Substitutions in an antibody Fv against a KTSC domain-containing protein

The target is a KTSC domain-containing protein from Paraburkholderia eburnea.

Target sequence (residues cited without a prefix): MTMTPVVSRIFAEIGYDPATRQMKVRFRDGRVHIHRRVPAFVYERFIESPRKYAYYQSKVERHYPAGYHEAEDHLED

Starting Fv (heavy chain H: and light chain L:, each numbered sequentially): VH: EVQLVESGGGLVQPGGSLRLSCAASGFTISLYEMHWVRQAPGKGLEWVAYIYTYDGVTYYADSVKGRFTISADTSKNTAYLQMNSLRAEDTAVYYCARQPVYPESPRTALDYWGQGTLVTVSS VL: DIQMTQSPSSLSASVGDRVTITCRASQSIDNFLAWYQQKPGKAPKLLIYSASSLQSGVPSRFSGSRSGTDFTLTISSLQPEDFATYYCQQDLSDWPTFGQGTKVEIK

Structure prediction before any mutation:
Amino acid sequence: MTMTPVVSRIFAEIGYDPATRQMKVRFRDGRVHIHRRVPAFVYERFIESPRKYAYYQSKVERHYPAGYHEAEDHLED
Amino acid sequence: EVQLVESGGGLVQPGGSLRLSCAASGFTISLYEMHWVRQAPGKGLEWVAYIYTYDGVTYYADSVKGRFTISADTSKNTAYLQMNSLRAEDTAVYYCARQPVYPESPRTALDYWGQGTLVTVSS
Amino acid sequence: DIQMTQSPSSLSASVGDRVTITCRASQSIDNFLAWYQQKPGKAPKLLIYSASSLQSGVPSRFSGSRSGTDFTLTISSLQPEDFATYYCQQDLSDWPTFGQGTKVEIK
């Protein structure tokens, strides 16, 4: 999965694989979240949004949440 | 109380069709994934299909793709599995199950299951 | 497809024993793993979600853990009612696959 650097106070990189519908979000603090079941248009709108954090909260996290694996969830693998 | 009740199973000849229903009560199926999982006699669990009721997206196991169609009717609080071109290897107990979606639940698992309905495909 | 391999396929143990069942994923699935219990003639029941989180109403003798792609269900003190078949399931992909099952018999 190719990670794309973004200009954001919250996010460092965002990647998406349309074959698996998995989206990875790397936060500026180093945390990584995997969102599954994500339609390609949701990713496309997210990456292009001028208000990425607002889009993430309302469209990504609400309907295609990351798994329950907080703390020490660095997914460098 | 959350309940899922499957119906529509029975005996059918190869090449035939059946429609299974999964009536939900105690919750609304909106914003849930609804799944079908089957179990052949004496065998393990096999995932069959799901629908995410929020966006209507469906996915199928390769063994049933093109023959089975999952759907949901939120006004009747019911999920369905239309099974066409049935084969002997489709003989199984068919369970429906739900998967909750954030933010109300952090669970990523099938937390409630129905009792199952038997489908027998035999000549 | 992500393959889930359970071991052992069956085991026998005495009441009070510590029982361990292992499930291996063919690739990384993060914490998207669940454990289910199924008794003969009954629907499966969720025990563990997100690899290690205990479902409400499940006895605390059940626990789950993860090491890389290896996942473990542990029953700390086996009880007579724990006679059942146990399944793992990955739910990372759009094709959520089950392991083959592990039958636990009480001696």

Every complex described here is a computed model, and every binding outcome is a prediction rather than a measurement.

Step 1. Q: In the starting sequence, L:Ser53 of CDR-L2 only grazes the target's Tyr68. What does the substitution L:S53R do? A: The predicted effect is positive, and this variant becomes the parent sequence, the design on which further steps build. The arginine lies against Tyr68, probably because its long side chain spans a gap that serine cannot.

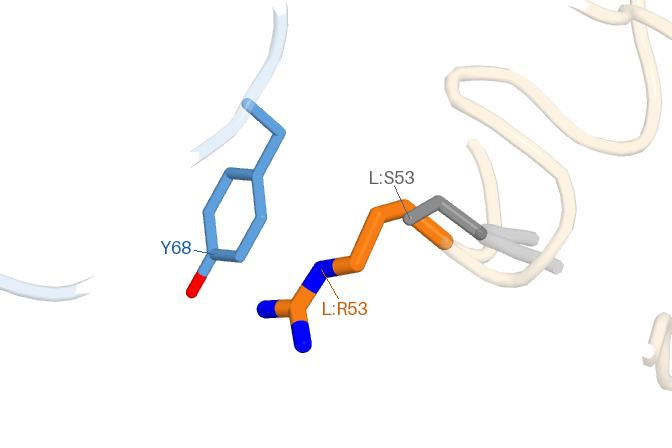
L:S53R beside target Tyr68, with the old side chain in gray, the new one in orange and the target in blue. These views use one predicted model apiece and draw its polar contacts as dashes; the text goes by what most predictions agree on, which may be fewer bonds.

Step 2. Q: H:Tyr59 in CDR-H2 rests against Arg21 and hydrogen-bonds to it. How does H:Y59E fare? A: It underperforms the parent sequence in silico and is dropped. Glutamate makes no lasting contact with the target. Although its charge complements arginine, it may lack the reach and flat surface that tyrosine offers here.

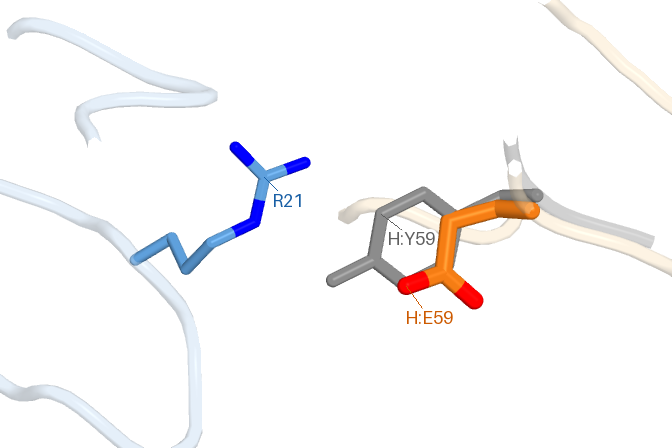
H:Y59E with target Arg21.

Step 3. Q: H:Tyr52 in CDR-H2 lies against His63 and Tyr64 and hydrogen-bonds to the His63 backbone, while L:Asp94 in CDR-L3 forms a salt bridge with Arg21. What follows from H:Y52N/L:D94V? A: Predicted affinity is far lower, and neither substitution is kept. Asparagine retains the backbone bond but loses the ring's packing, and valine trades the salt bridge for contact with Thr20 and Arg21. The bridge from H:Glu33 to Arg36 and the bond from H:Tyr50 to Arg21 also disappear. Either substitution, or both, could be responsible.

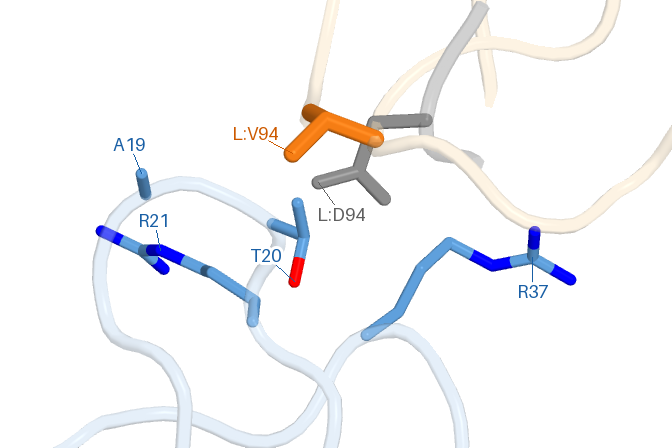
L:D94V with target Ala19, Thr20, Arg21 and Arg37.

Step 4. Q: What if H:Y52W alone replaces the tyrosine against His63 and Tyr64 with a different aromatic residue? A: The predicted effect is strongly negative, so the parent sequence stays. The variant has no reliably modelled placement on the target, leaving no contacts to interpret. The larger indole may simply not fit.

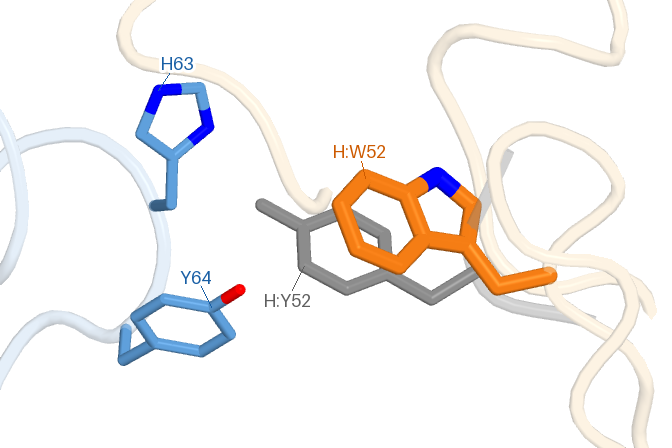
H:Y52W with target His63 and Tyr64.

Step 5. Q: H:Tyr54, also in CDR-H2, hydrogen-bonds to His63 and sits against both it and Tyr64. How does H:Y54L compare? A: It underperforms by a wide margin in silico and is set aside. Leucine holds no stable contact, and neighbouring H:Tyr52 also loses its hold on His63 and Tyr64. This suggests that the two tyrosines work together in a way that a shorter, purely hydrophobic side chain cannot support.

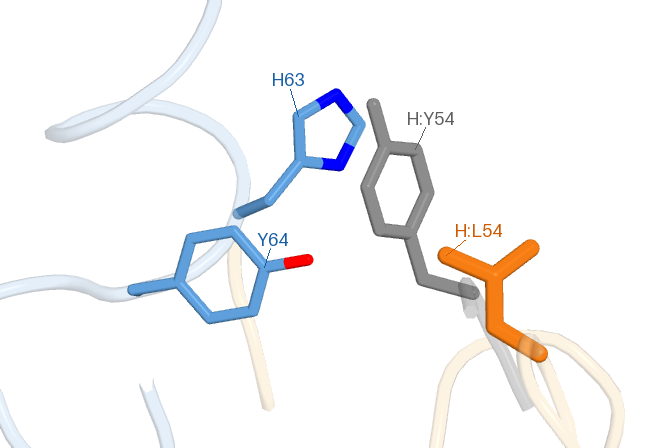
H:Y54L with target His63 and Tyr64.

Step 6. Q: H:Tyr50 in CDR-H2 hydrogen-bonds to Arg21 and leans on Arg37, while H:Tyr52 meets His63 and Tyr64. What does H:Y50K/H:Y52H do? A: Predicted affinity is much lower, and the pair is dropped. The modelled complex is too uncertain to show why. Lysine may be repelled by the arginines, and histidine may cover too little of the His63 patch, but their effects cannot be separated.

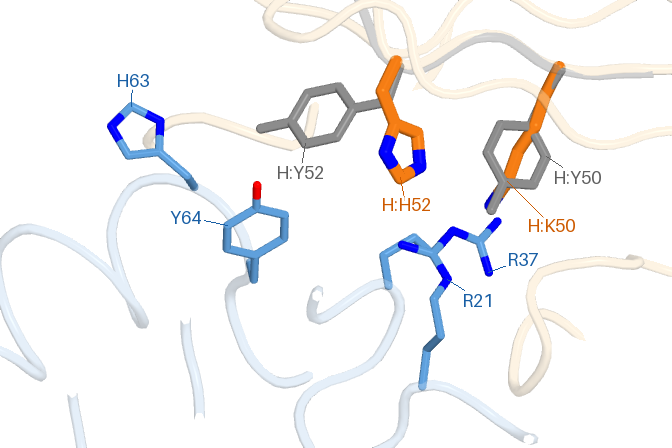
H:Y50K/H:Y52H overlaid on the parent sequence's pose, with target Arg21, Arg37, His63 and Tyr64.

Step 7. Q: L:Asp94 pairs with the positive charge of Arg21. What happens with L:D94Q, which puts a neutral amide there? A: The predicted effect is large and negative, and aspartate stays. No dependable binding arrangement emerges. Loss of charge attraction is a plausible cause, though there are no contacts to confirm it.

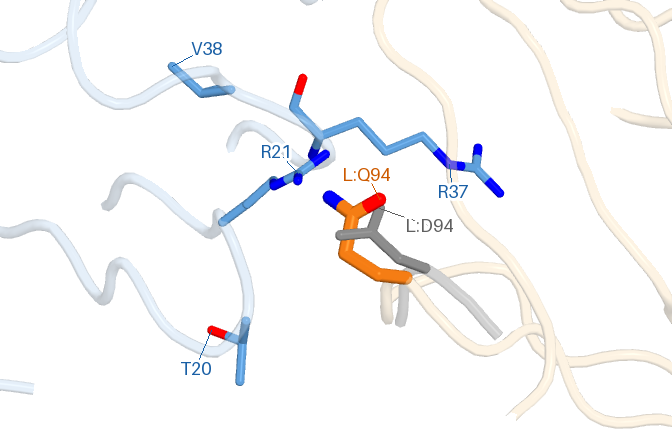
L:D94Q with target Thr20, Arg21, Arg37 and Val38.

Step 8. Q: How does H:Y50I fare, changing only the tyrosine that touches Arg21 and Arg37? A: It greatly underperforms in silico and is not kept. Its position on the target cannot be modelled with confidence. Isoleucine lacks both the hydroxyl and the aromatic face, which probably suit these arginines.

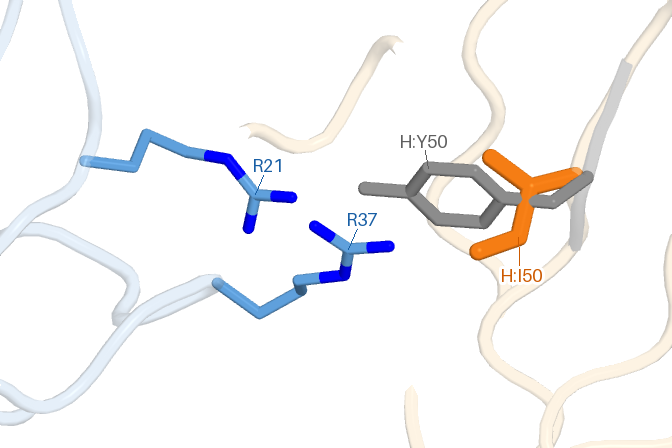
H:Y50I overlaid on the parent sequence's pose, with target Arg21 and Arg37.

Step 9. Q: H:Thr108 in CDR-H3 touches Arg36, on a target strand. What is the effect of H:T108Y? A: Predicted affinity is higher, and the substitution joins L:S53R in the parent sequence. Tyrosine keeps the Arg36 contact, extends across Pro65, Ala66 and Gly67, and hydrogen-bonds to the backbone of Pro65 and Ala66. Elsewhere, L:Arg53 gains a hydrogen bond to Tyr68, while L:Phe32 loses touch with Ala66. The ring likely fills spare room between strand and loop, with its hydroxyl anchoring it.

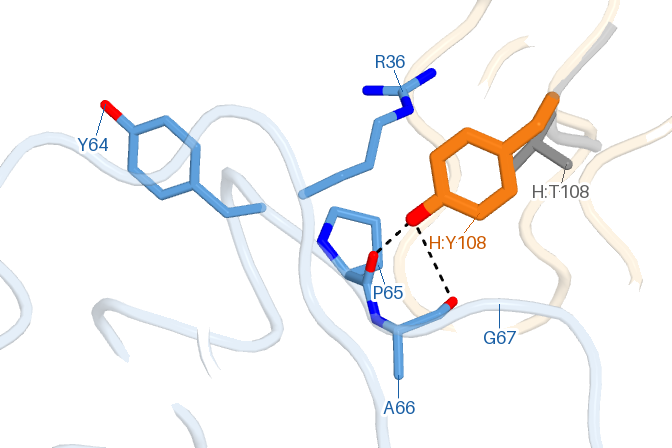
H:T108Y with target Arg36 and the loop from Tyr64 to Gly67.

Step 10. Q: H:Pro106 in CDR-H3 only brushes Pro65, Ala66 and Tyr68. What does H:P106G do? A: Predicted affinity is about the same, so the parent sequence keeps proline. Glycine makes just a glancing contact with Tyr68. Neither proline's ring nor its rigidity seems to contribute much here.

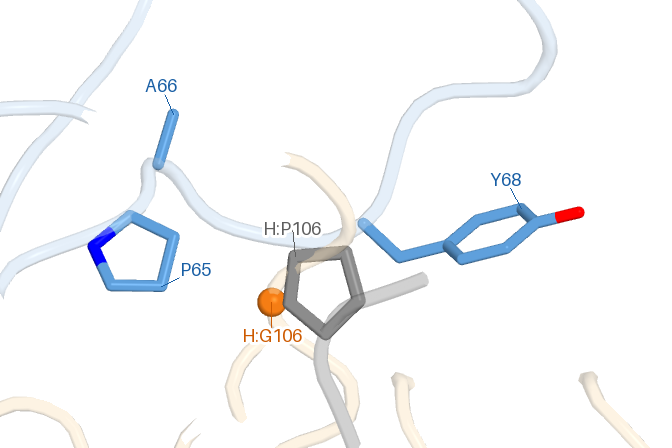
H:P106G with target Pro65, Ala66 and Tyr68.

Step 11. Q: With H:Tyr108 in place, L:Asp94 forms salt bridges with Arg21 and Arg37. How does L:D94Q fare in this setting? A: The predicted effect is negative, though less severe than in step 7, and aspartate remains. Glutamine touches Thr20 and Arg21 and hydrogen-bonds to Arg21 and the Ala19 backbone. These neutral contacts apparently cannot replace charge pairing. The added support from H:Tyr108 may explain the milder loss.

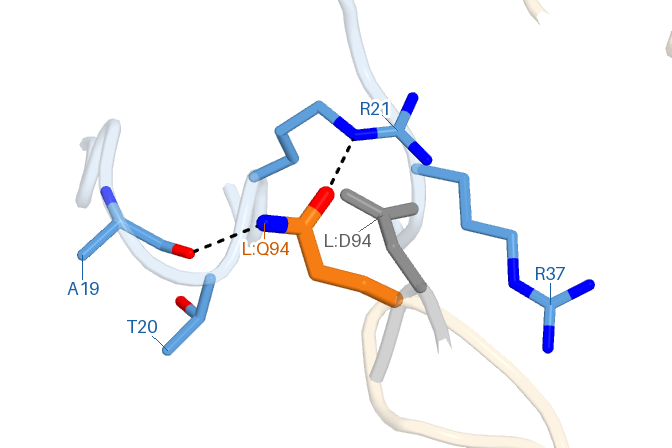
L:D94Q with target Ala19, Thr20, Arg21 and Arg37.

Step 12. Q: H:Glu33 in CDR-H1 forms salt bridges with Arg36 and Arg37 and lies against the latter. What comes of H:E33Q? A: Predicted affinity is far lower, and the substitution is dropped. Glutamine only hydrogen-bonds to Arg37, and H:Tyr52, H:Tyr54 and H:Val101 lose contacts along His63 to Pro65. Because the side chain's size hardly changes, the missing charge is the likely cause.

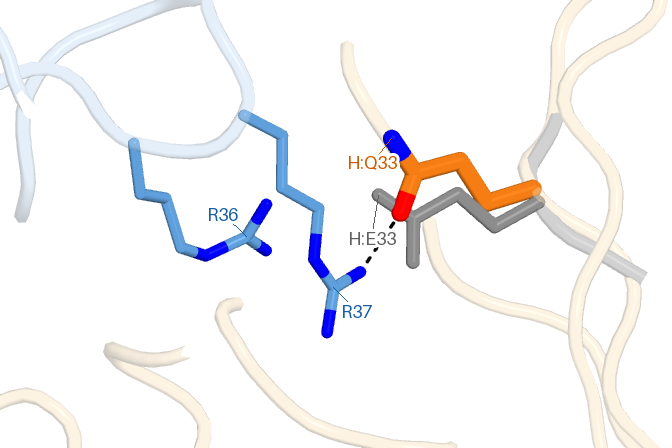
H:E33Q with target Arg36 and Arg37.

Step 13. Q: L:Arg53 rests on Tyr68 and hydrogen-bonds to it. L:Asp91 in CDR-L3 forms salt bridges with Arg36 and Arg37, and its backbone bonds to Arg36. What does L:R53L/L:D91I do? A: The pair underperforms heavily in silico, leaving the parent sequence unchanged. Leucine still touches Tyr68 without the hydrogen bond, and isoleucine keeps only the backbone bond. H:Tyr50 and L:Asp94 also lose their links to Arg21. Removing an acid from the arginine cluster is probably costly, but this step does not isolate it.

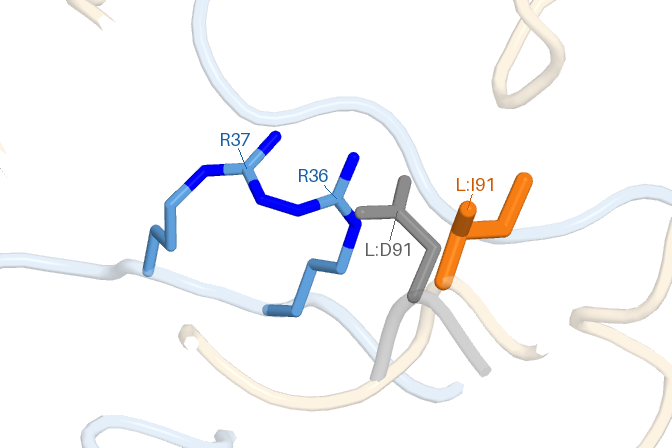
L:D91I with target Arg36 and Arg37.

Step 14. Q: H:Tyr52 still lies against His63 and Tyr64 and bonds to the His63 backbone. How does H:Y52Q compare? A: The predicted effect is strongly negative, and tyrosine stays. Glutamine hydrogen-bonds to Arg21 instead, H:Tyr54 loses His63, and H:Glu33 loses its bridge to Arg36. Together with the other variants at this position, this suggests that tyrosine's particular size and shape help seat the loop.

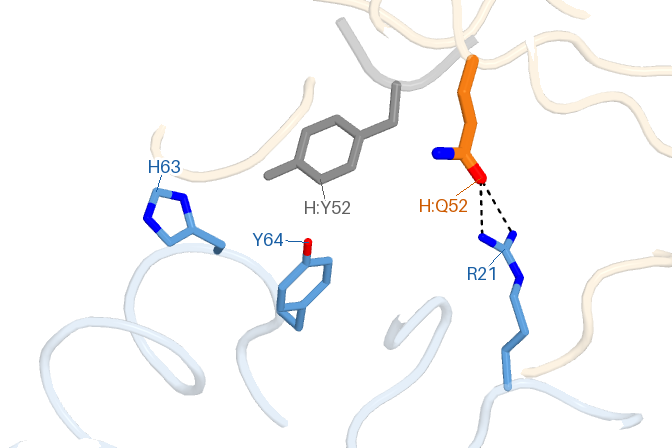
H:Y52Q with target Arg21, His63 and Tyr64.

Step 15. Q: In CDR-H3, H:Gln99 makes only faint contact with Arg36 and Arg37, as H:Pro106 does with Pro65, Ala66 and Tyr68. What follows from H:Q99E/H:P106G? A: The variant outperforms the parent sequence in silico, and both substitutions are kept. Glutamate forms salt bridges with Arg36 and Arg37, while glycine merely grazes Tyr68. Since H:P106G alone makes little difference in step 10, the new charge probably accounts for the gain.

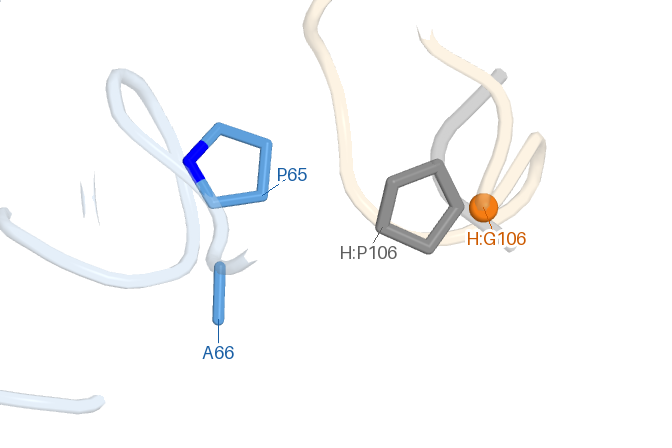
H:P106G with target Pro65 and Ala66.

The best design overall is H:Q99E/H:P106G/H:T108Y/L:S53R. Its predicted affinity is far higher than that of the starting Fv, and its interface is modelled with confidence.

Final sequence: VH: EVQLVESGGGLVQPGGSLRLSCAASGFTISLYEMHWVRQAPGKGLEWVAYIYTYDGVTYYADSVKGRFTISADTSKNTAYLQMNSLRAEDTAVYYCAREPVYPESGRYALDYWGQGTLVTVSS VL: DIQMTQSPSSLSASVGDRVTITCRASQSIDNFLAWYQQKPGKAPKLLIYSASRLQSGVPSRFSGSRSGTDFTLTISSLQPEDFATYYCQQDLSDWPTFGQGTKVEIK

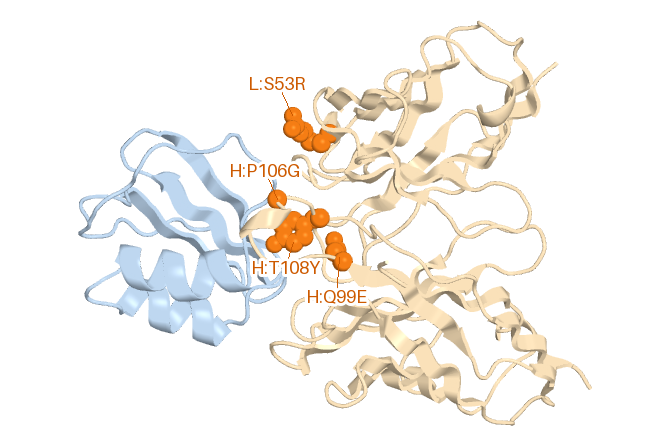
The whole final complex, with the target in pale blue, the binder in pale orange and the side chains that differ from the start as orange spheres.

Against this target, the predictions favor a binder that surrounds Arg21, Arg36 and Arg37 with acidic side chains. H:Glu33, H:Glu99 and L:Asp91 pair with Arg36 and Arg37, and L:Asp94 pairs with Arg21 and Arg37. At H:33, H:99 and L:94, the acid is favored over glutamine, even where the amide can hydrogen-bond. Closeness to an arginine is not enough, however: beside Arg21, H:59 does better with tyrosine than with glutamate.

The predictions also favor tyrosines that combine packing with hydrogen bonding: H:Tyr50 and H:Tyr59 by the arginines, H:Tyr52 and H:Tyr54 on His63 and Tyr64, and H:Tyr108 between Arg36 and the loop from Pro65 to Gly67. Arginine is preferred to serine at L:53, where it reaches Tyr68, while H:106 accepts proline or glycine.

The models argue against neutralizing the acids or replacing the CDR-H2 tyrosines, even with another aromatic residue at H:52. The predicted gains come from lightly engaged positions, where a longer or suitably charged side chain adds contacts while the established core stays in place.